# Reading the interface between a minibinder and CMP deaminase

The surface this binder covers on CMP deaminase from Endozoicomonas combines a helix face, a short strand and neighbouring loops, with hydrophobic side chains set among charged and polar ones. The binder, a 78-residue helical miniprotein, lays its first helix across it. All structures and binding effects described here are predicted by computation, not measured in a laboratory.

Target sequence: MMLARPSEAAAENMQSNKYKHLKGNCHEDYMKMAISVAGQEPEYPFGSVIVDQGSGEVIATGFNRVAENPIFHGEIDAINQCAHVYHSRDWSNLSLYTTAEPCPMCQSAIEWCGIQNVYYGTSIPYLTQLGWKQIDIRAEEVARRTPFRKTKVIGGILEAECNDLFEAIKKASWE

Starting binder: GFSLIEMTNIIAYFYLAQYELKKALKEKGKPGKKLLKKLAEKMKEAAEAMKKSADDPQVKKALKELEKAIEKAEKLAQ

The two are predicted to dock like this:
Amino acid sequence: MMLARPSEAAAENMQSNKYKHLKGNCHEDYMKMAISVAGQEPEYPFGSVIVDQGSGEVIATGFNRVAENPIFHGEIDAINQCAHVYHSRDWSNLSLYTTAEPCPMCQSAIEWCGIQNVYYGTSIPYLTQLGWKQIDIRAEEVARRTPFRKTKVIGGILEAECNDLFEAIKKASWE
Amino acid sequence: GFSLIEMTNIIAYFYLAQYELKKALKEKGKPGKKLLKKLAEKMKEAAEAMKKSADDPQVKKALKELEKAIEKAEKLAQ
């Protein structure tokens, strides 16, 4: 059901104004959103946002929901939300921002759903150094081995800030 | 009206503002409190509009996230 509105002109102005003050966000802005989203599950601060490159709109967010579904890493959670609300079958205008480099499962899902760009903060090698369990396959390796798609994978976005999330937990128990 | 994507954007932009103001408020007394209060007011307007469709489970989930964000914004702005 459509929400009731004061008037079409007033509703259009309100919607436009809300998004315009943040229009033109850079990679760091979307990563800051992902960092805040990660706080929904502070013991596993894997947060993600999916963005339409053309409009700058945030289409979906995700965080670690492994307690609900063991494959629901933040990226998978965001992709699942995106599939519910994004009605195009063409996801090539979408970018995914995520606090940690996608594991091979998540990067493969990104490749299959057609998200064009992936931006991450903390790397798999650094997570391993901190004691987090990781499959030792880089996201770029998965992308390189995908013959039907050329996905852009860029790390280092707010890397220090993302590293702080994982350092604060000090997950030696995962070794 | 407010679609699920529009509500997600409202929450996401609040997450951005929350990040920036948390950082600024660690230094105490920053003018960012006034900006966060304005953003919280706009989010309250959106939340009221969303309540008219709150029977939808995805709308209910998004509204709960937005209400949490509003509460945090108001607390940080105090």

Each variant is compared with the baseline, the best design up to that point. Mutations are always in the binder, and target residues are labelled as such.

## Helix 1 against the target's helices and strand

The first variant combines L4→Q and Y15→H. L4 rests on target V85, while Y15 lies against target S36 and V37, with a hydrogen bond to target Q40 and a backbone hydrogen bond to target S36.

With both in place, the binder is predicted to bind the target better, and they are carried forward. In a shifted pose, Q4 still meets target V85. H15 gives up the bond to target Q40 but keeps the other contacts and adds a hydrogen bond to target S36. The smaller ring may suit that serine, though neither mutation is tested alone.

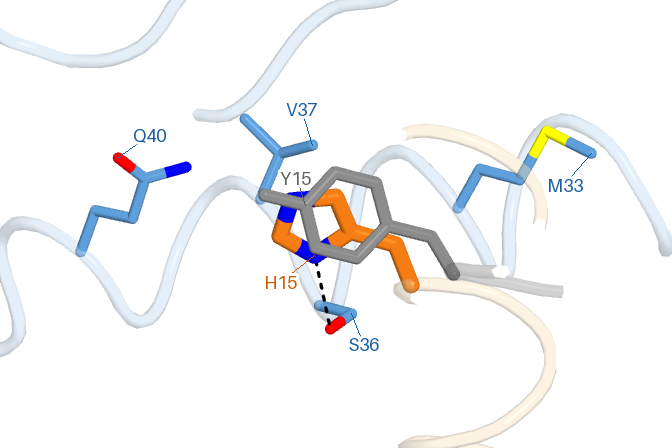
Y15→H beside target M33, S36, V37 and Q40, with the old side chain gray, the new one orange and target residues blue. These views use one predicted model apiece and draw its polar contacts as dashes; the text goes by what most predictions agree on, which may be fewer bonds.

Next come I5→F, N9→M and A49→G. I5 sits against target I59 and V85. N9 touches target E57 and V58 and hydrogen-bonds to the latter's backbone, while A49, on helix 2, has no lasting contact.

For this variant, binding is predicted to be far worse, and the baseline stays. No reliable pose emerges, so any explanation is tentative: phenylalanine may crowd the site, methionine cannot replace the amide's hydrogen bond, and glycine tends to loosen a helix.

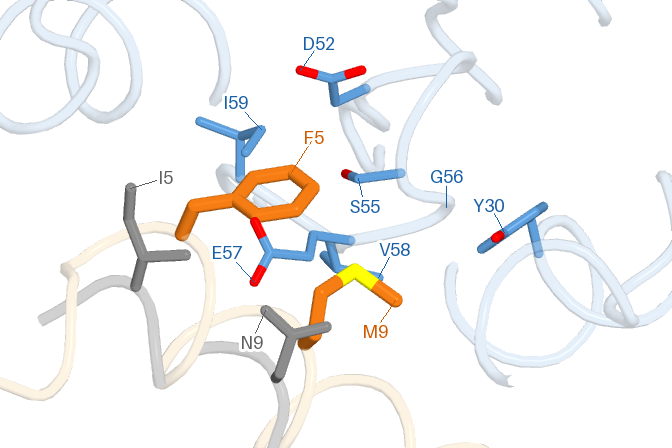
I5→F and N9→M laid onto the earlier pose, near target E57, V58 and I59.

N9→K alone replaces the same asparagine, with its bond to the backbone of target V58. Compared with the baseline, it is predicted to reduce affinity and is dropped. The binder shifts, and K9 forms a salt bridge with target E57 but loses the backbone bond. An exposed charge pair on a flexible side chain probably repays less than a short, well-aligned amide.

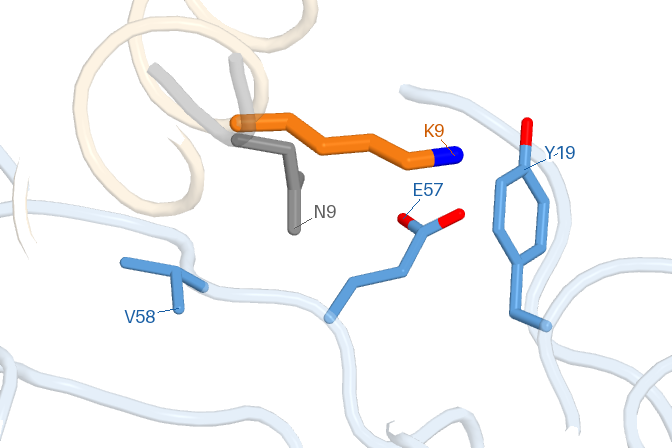
N9→K with target Y19, E57 and V58.

## Helix 2 and the target loop around Y19

Q4→K, K38→E and K42→L are made together. Q4 touches target V85, and neither helix 2 lysine engages the target steadily.

The prediction classes this mutant as affinity-neutral, so it is not adopted. In an altered pose, K4 keeps target V85, E38 grazes target H21, and L42 lies on target Y19 and L22. New contacts evidently need not bring a net gain.

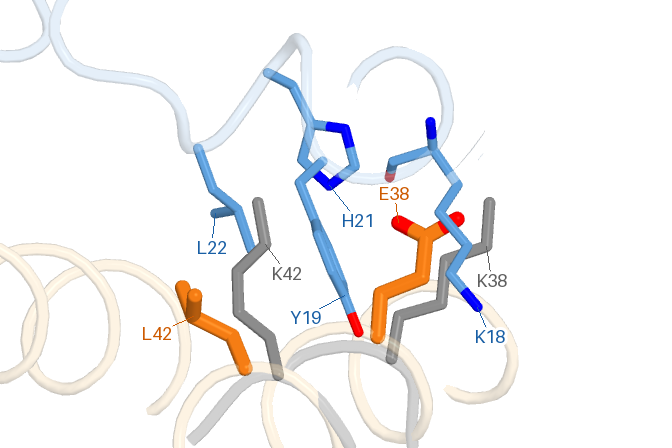
K42→L and K38→E near target K18, Y19, H21 and L22, with the old binder laid onto the new pose.

K42→R and A46→L change two helix 2 residues that lack stable target contacts. In terms of predicted binding, the pair makes the binder superior to the baseline, and both are kept.

R42 still has no steady partner, but L46 reaches target L22. As the pose adjusts, T8 meets target I59, E45 hydrogen-bonds to target H21, and A49 settles against target Y19. Leucine plausibly bridges a gap that alanine is too short to cross, although its effect cannot be separated from the arginine's.

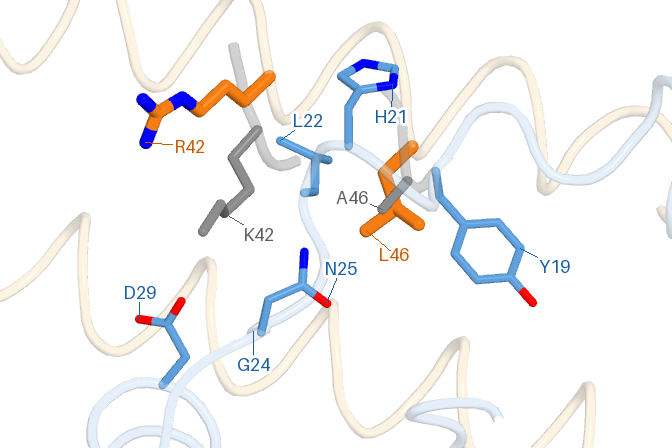
K42→R and A46→L, with target residues including Y19, H21 and L22.

The next variant carries I10→M, K38→E and A49→E. I10 and A49 both lean on target Y19, while K38 has no regular contact.

It is annotated as affinity-enhancing in the prediction and becomes the baseline. M10 only brushes target Y19, E49 only brushes target K18, and E38 remains unengaged. The binder moves, bringing L16 against target L22, but these contacts do not clearly explain the gain.

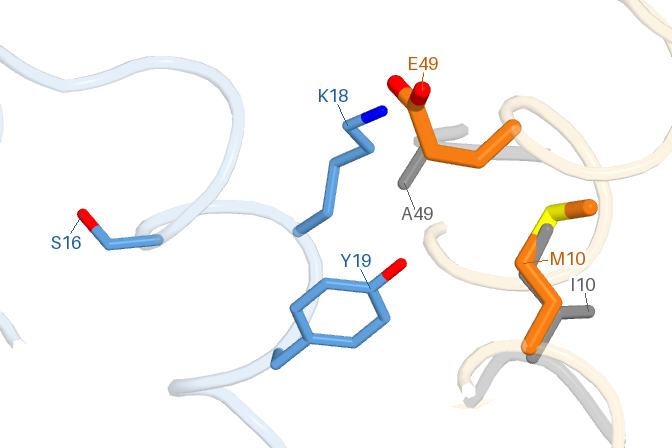
A49→E and I10→M with target S16, K18 and Y19.

## The strand-facing position 8, and helix 3

T8→I alters a residue that lies on target V58 and A60. With isoleucine in place, the binder is expected to bind better, and the mutation is retained. I8 keeps both contacts and extends to target I59, Q81 and V85. Both residues branch at the beta carbon, but isoleucine trades a hydroxyl for more hydrocarbon, which appears to be one way of fitting this largely nonpolar patch.

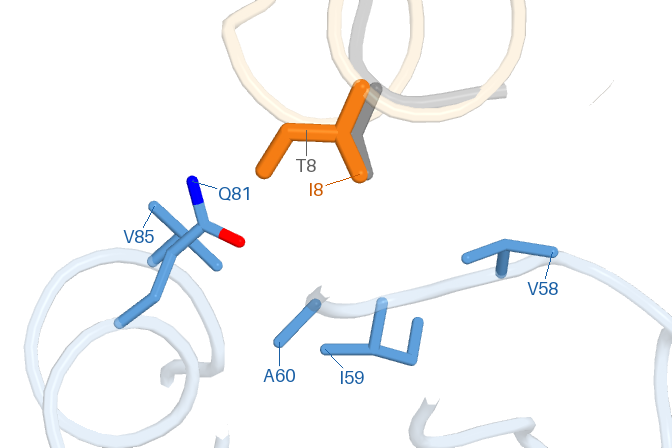
T8→I among target V58, I59, A60, Q81 and V85.

K64→E reverses a charge on helix 3, where the lysine has no steady target partner. For this variant, the modelled interface binds about the same, and K64 stays. The glutamate finds no partner either, consistent with a position outside the interface.

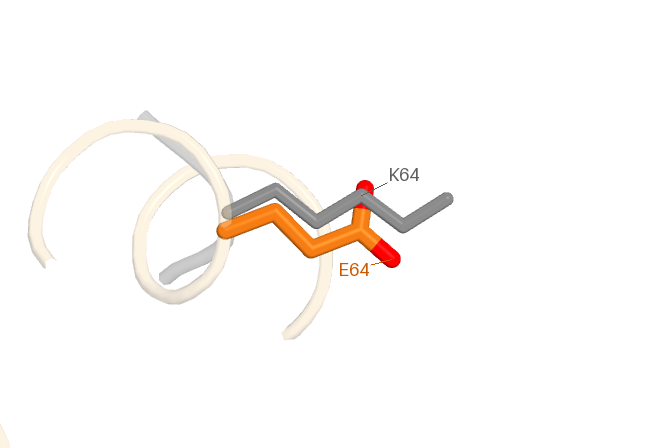
K64→E, with no target residue close enough to be drawn.

I8→S is paired with E45→D. I8 spans the patch from target V58 to V85, and E45 rests against target H21.

Compared with the baseline, the pair is predicted to roughly preserve affinity, and it is not taken up. S8 touches target I59 and hydrogen-bonds to its backbone, while D45 both touches and hydrogen-bonds to target H21. Y13 gains target K23, and N9 loses its packing against target V58. The new polar bonds may offset the lost hydrophobic coverage, so bulk at position 8 does not seem essential.

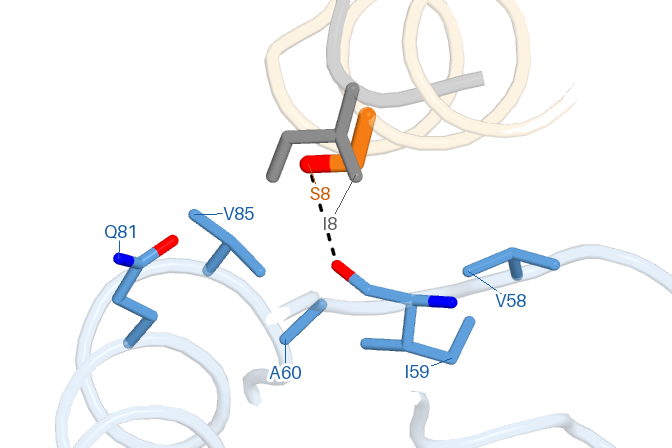
I8→S among target V58, I59, A60, Q81 and V85.

## Along helix 1, from the strand to target K32

Y19→F, E20→L and M43→Y come together. Binder Y19 lies on target K32 and I35. E20 forms a salt bridge with target K32 while sitting near the like charge of target D29, and M43 has no consistent contact.

This mutant is classed as strongly affinity-reducing in the prediction and is discarded. F19 retains the tyrosine's contacts and Y43 reaches target L22, but L20 scarcely meets target K32, and Y13 leaves target Y19. The lost salt bridge is a reasonable suspect, though the missing hydroxyl or the bulkier residue 43 could also matter.

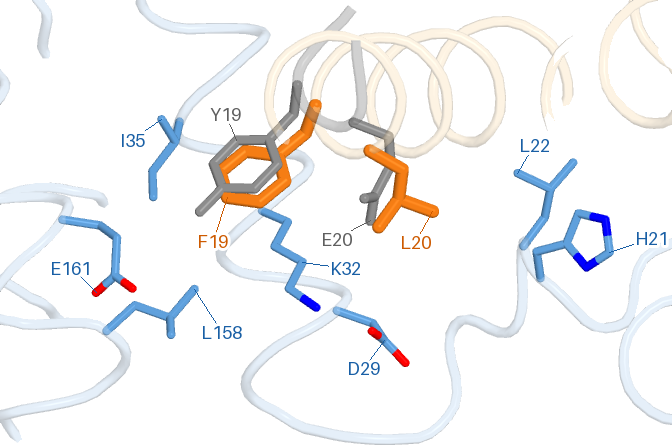
Y19→F and E20→L, with target residues including D29, K32 and I35.

Another variant combines I8→M, N9→V, M10→R and H15→V. I8 covers the strand patch, N9 bonds to the backbone of target V58, and M10 grazes target Y19. H15 touches target V37 and, in this baseline, hydrogen-bonds to target S36 and Q40.

In terms of predicted binding, the set leaves the binder far inferior to the baseline, which stands. The variant cannot be placed on the target with confidence. Valine side chains cannot make the hydrogen bonds of N9 or H15, a likely cost, but no single mutation can be blamed.

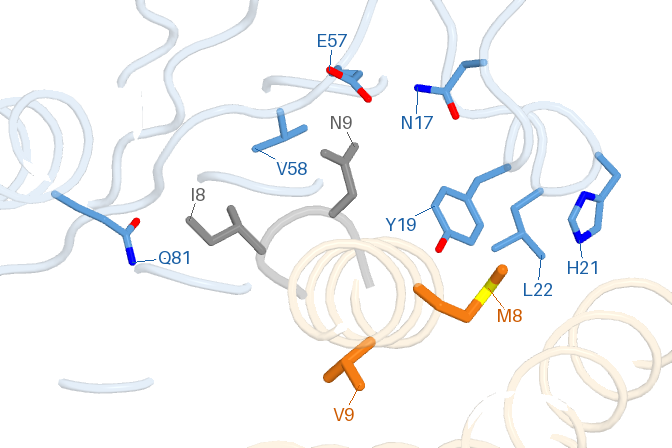
I8→M and N9→V laid onto the earlier pose, near target Y19, E57, V58 and Q81.

I5→T, I8→V, L16→E and E45→R follow. Both isoleucines contact target I59 and V85, L16 nestles among target L22, D29, K32 and M33, and E45 touches target H21.

The prediction marks this variant as sharply affinity-lowering, and it is set aside. T5 only skims target E57 and V58, and V8 no longer reaches target Q81 or V85. E16 keeps target M33 but puts a negative charge beside target D29. R45 bonds to the backbone of target H21, which apparently cannot make up for thinner packing and charge repulsion.

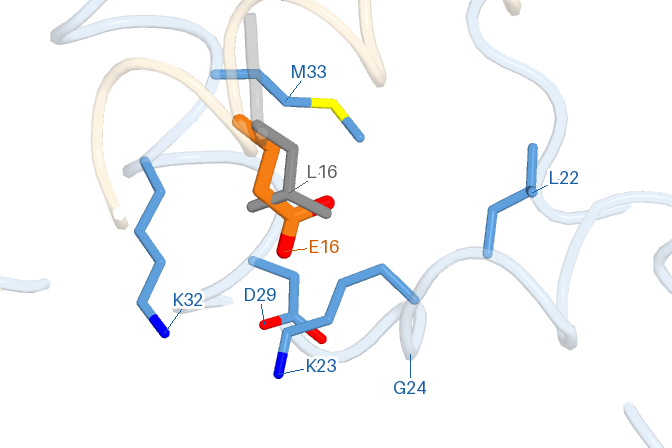
L16→E, with target residues including L22, D29, K32 and M33.

## Side chains facing the target's loop and helix

L46→I changes only the branching of a side chain that contacts target Y19 and L22. With it in place, the binder is predicted to bind far worse, so leucine stays. I46 keeps target Y19 but loses target L22. Isoleucine branches closer to the backbone and is less favourable in a helix, so shape probably matters here beyond hydrophobicity.

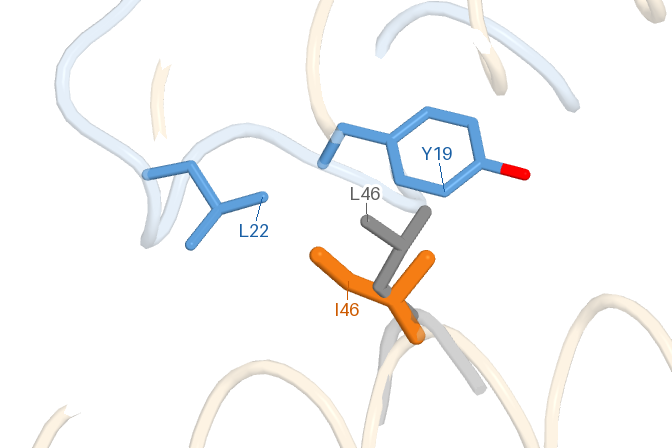
L46→I with target Y19 and L22.

E6→F comes with Y19→L. E6 makes glancing contact with target Y19, while the binder's own Y19 rests on target K32 and I35.

For this variant, computed binding is far worse, and neither mutation is kept. There is no dependable pose to inspect. Leucine may cover the target helix less well than a flat ring, or phenylalanine may disturb the loop side of the interface.

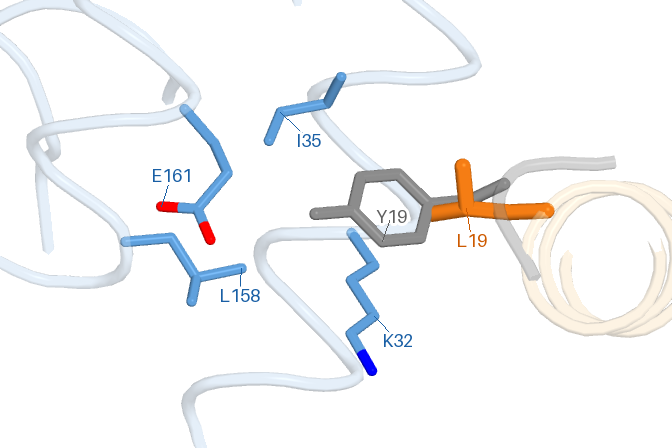
Y19→L with target K32, I35, L158 and E161.

## The margins of the interface

A17→L enlarges a helix 1 residue with no steady hold on the target. Compared with the baseline, it is predicted to enhance affinity and is carried forward.

L17 makes no lasting target contact either, but the pose shifts. I5 gains target E57, I8 loses target Q81, Y13 loses target M33, and binder K23 is no longer near the like charge of target K32. The benefit is presumably indirect, perhaps through packing within the binder.

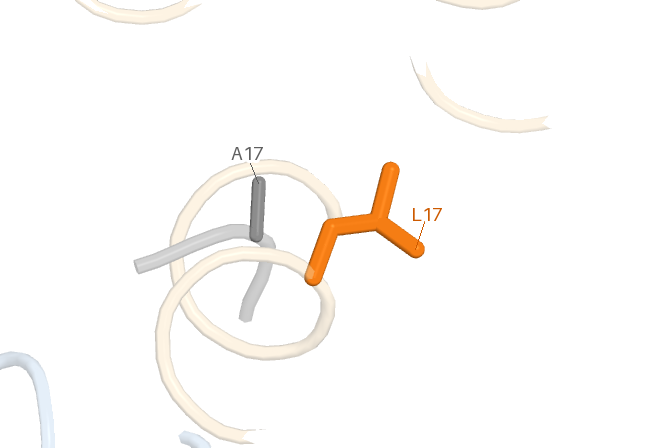
A17→L, with no target residue close enough to be drawn.

Q4→E and E6→Q move a negative charge along helix 1. Q4 touches target V85, and E6 now has no regular partner.

The predicted classification is affinity-reducing, and the baseline is unchanged. E4 still meets target V85 and Q6 stays free, while N9 gains target Y19 and R42 gains target L22. The contacts do not account for the loss, though a carboxylate beside valine may be costly to desolvate.

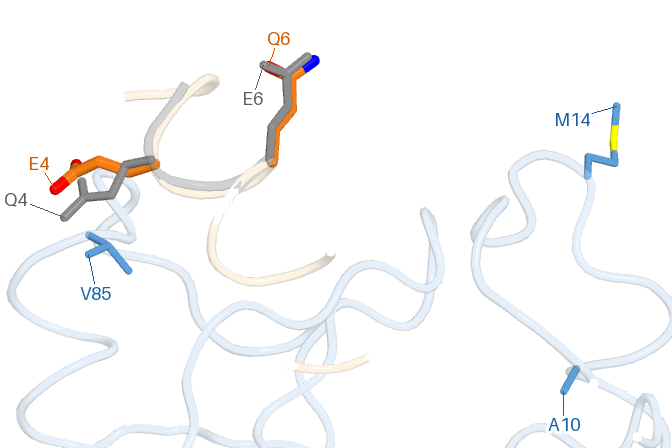
E6→Q and Q4→E with target A10, M14 and V85.

F2→I, E41→K, Q58→N and A69→L are spread over the opening loop and helices 2 and 3, all at residues without stable target contacts. In terms of modelled binding, they make the binder superior to the baseline, and all are kept.

None of the new residues engages the target steadily. In the shifted pose, however, N9 hydrogen-bonds to target N17 and touches target Y19, and Q18 hydrogen-bonds to target S36. The group may help by changing how helix 1 is seated.

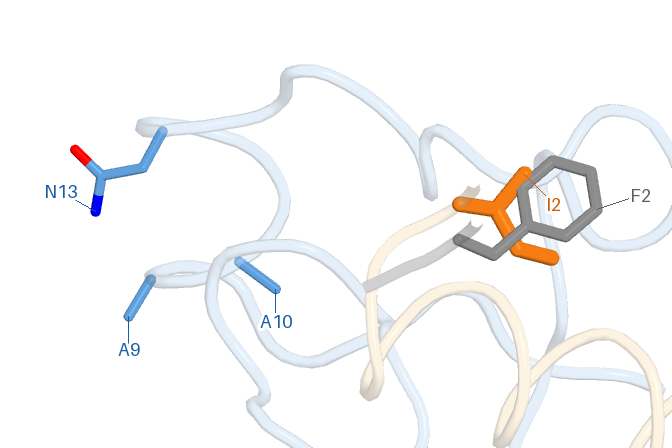
F2→I with target A9, A10 and N13.

## Position 16 against the target helix

L16→I rearranges a side chain now lying on target K32 and M33. The variant is annotated as strongly affinity-lowering in the prediction, and L16 is retained. I16 keeps both contacts and adds target D29, while A12 gains target M33, so the contacts alone do not explain the result. Beta branching may strain the helix or its fit against the target.

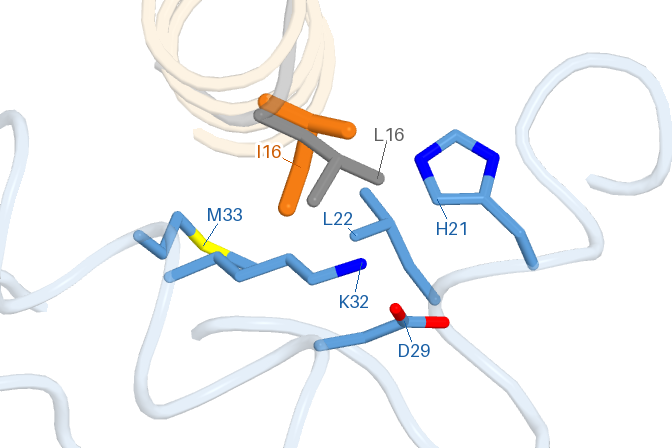
L16→I with target H21, L22, D29, K32 and M33.

## The whole interface

The best design overall carries F2→I, L4→Q, T8→I, I10→M, Y15→H, A17→L, K38→E, E41→K, K42→R, A46→L, A49→E, Q58→N and A69→L. It is predicted to bind far better than the starting binder, with a confidently modelled interface.

Final binder: GISQIEMINMIAYFHLLQYELKKALKEKGKPGKKLLKELAKRMKELAEEMKKSADDPNVKKALKELEKLIEKAEKLAQ

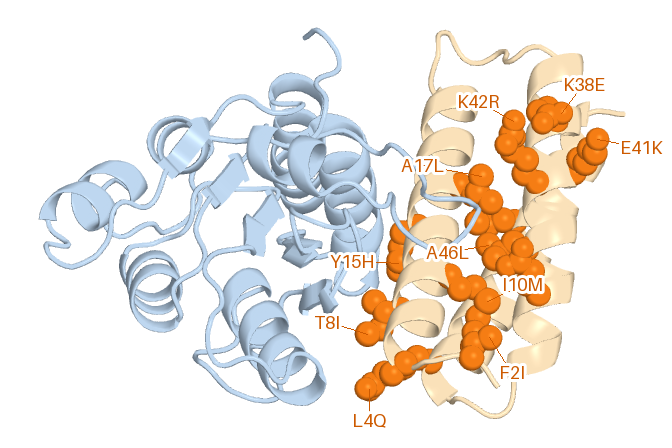
The final complex, with the target pale blue, the binder pale orange and side chains that differ from the start as orange spheres.

The predictions favor a binder whose first helix carries most of the interface. Near the target's strand, they favor isoleucines at positions 5 and 8 against target I59 and V85, although a hydrogen-bonding serine at 8 is tolerated alongside E45→D. Position 9 suits an asparagine that can reach the backbone of target V58. Along the target helix, the favored arrangement has histidine at 15 bonding to target S36, leucine at 16 on target K32 and M33, tyrosine at 19 over target K32 and I35, and glutamate at 20 paired with target K32. The evidence for positions 5, 15, 19 and 20 comes only from combined mutations.

On helix 2, E49 ends up hydrogen-bonded to target Y19 and H21 and salt-bridged to target K20. Leucine is favored at 46, as it is at 17 on helix 1, even though neither keeps a steady target contact in the final model.

The predictions disfavor isoleucine in place of leucine at 16 or 46, and lysine at 9. Less certainly, they argue against acidic residues at 4 or 16, and against combinations that strip away the polar contacts of positions 9, 15 or 20.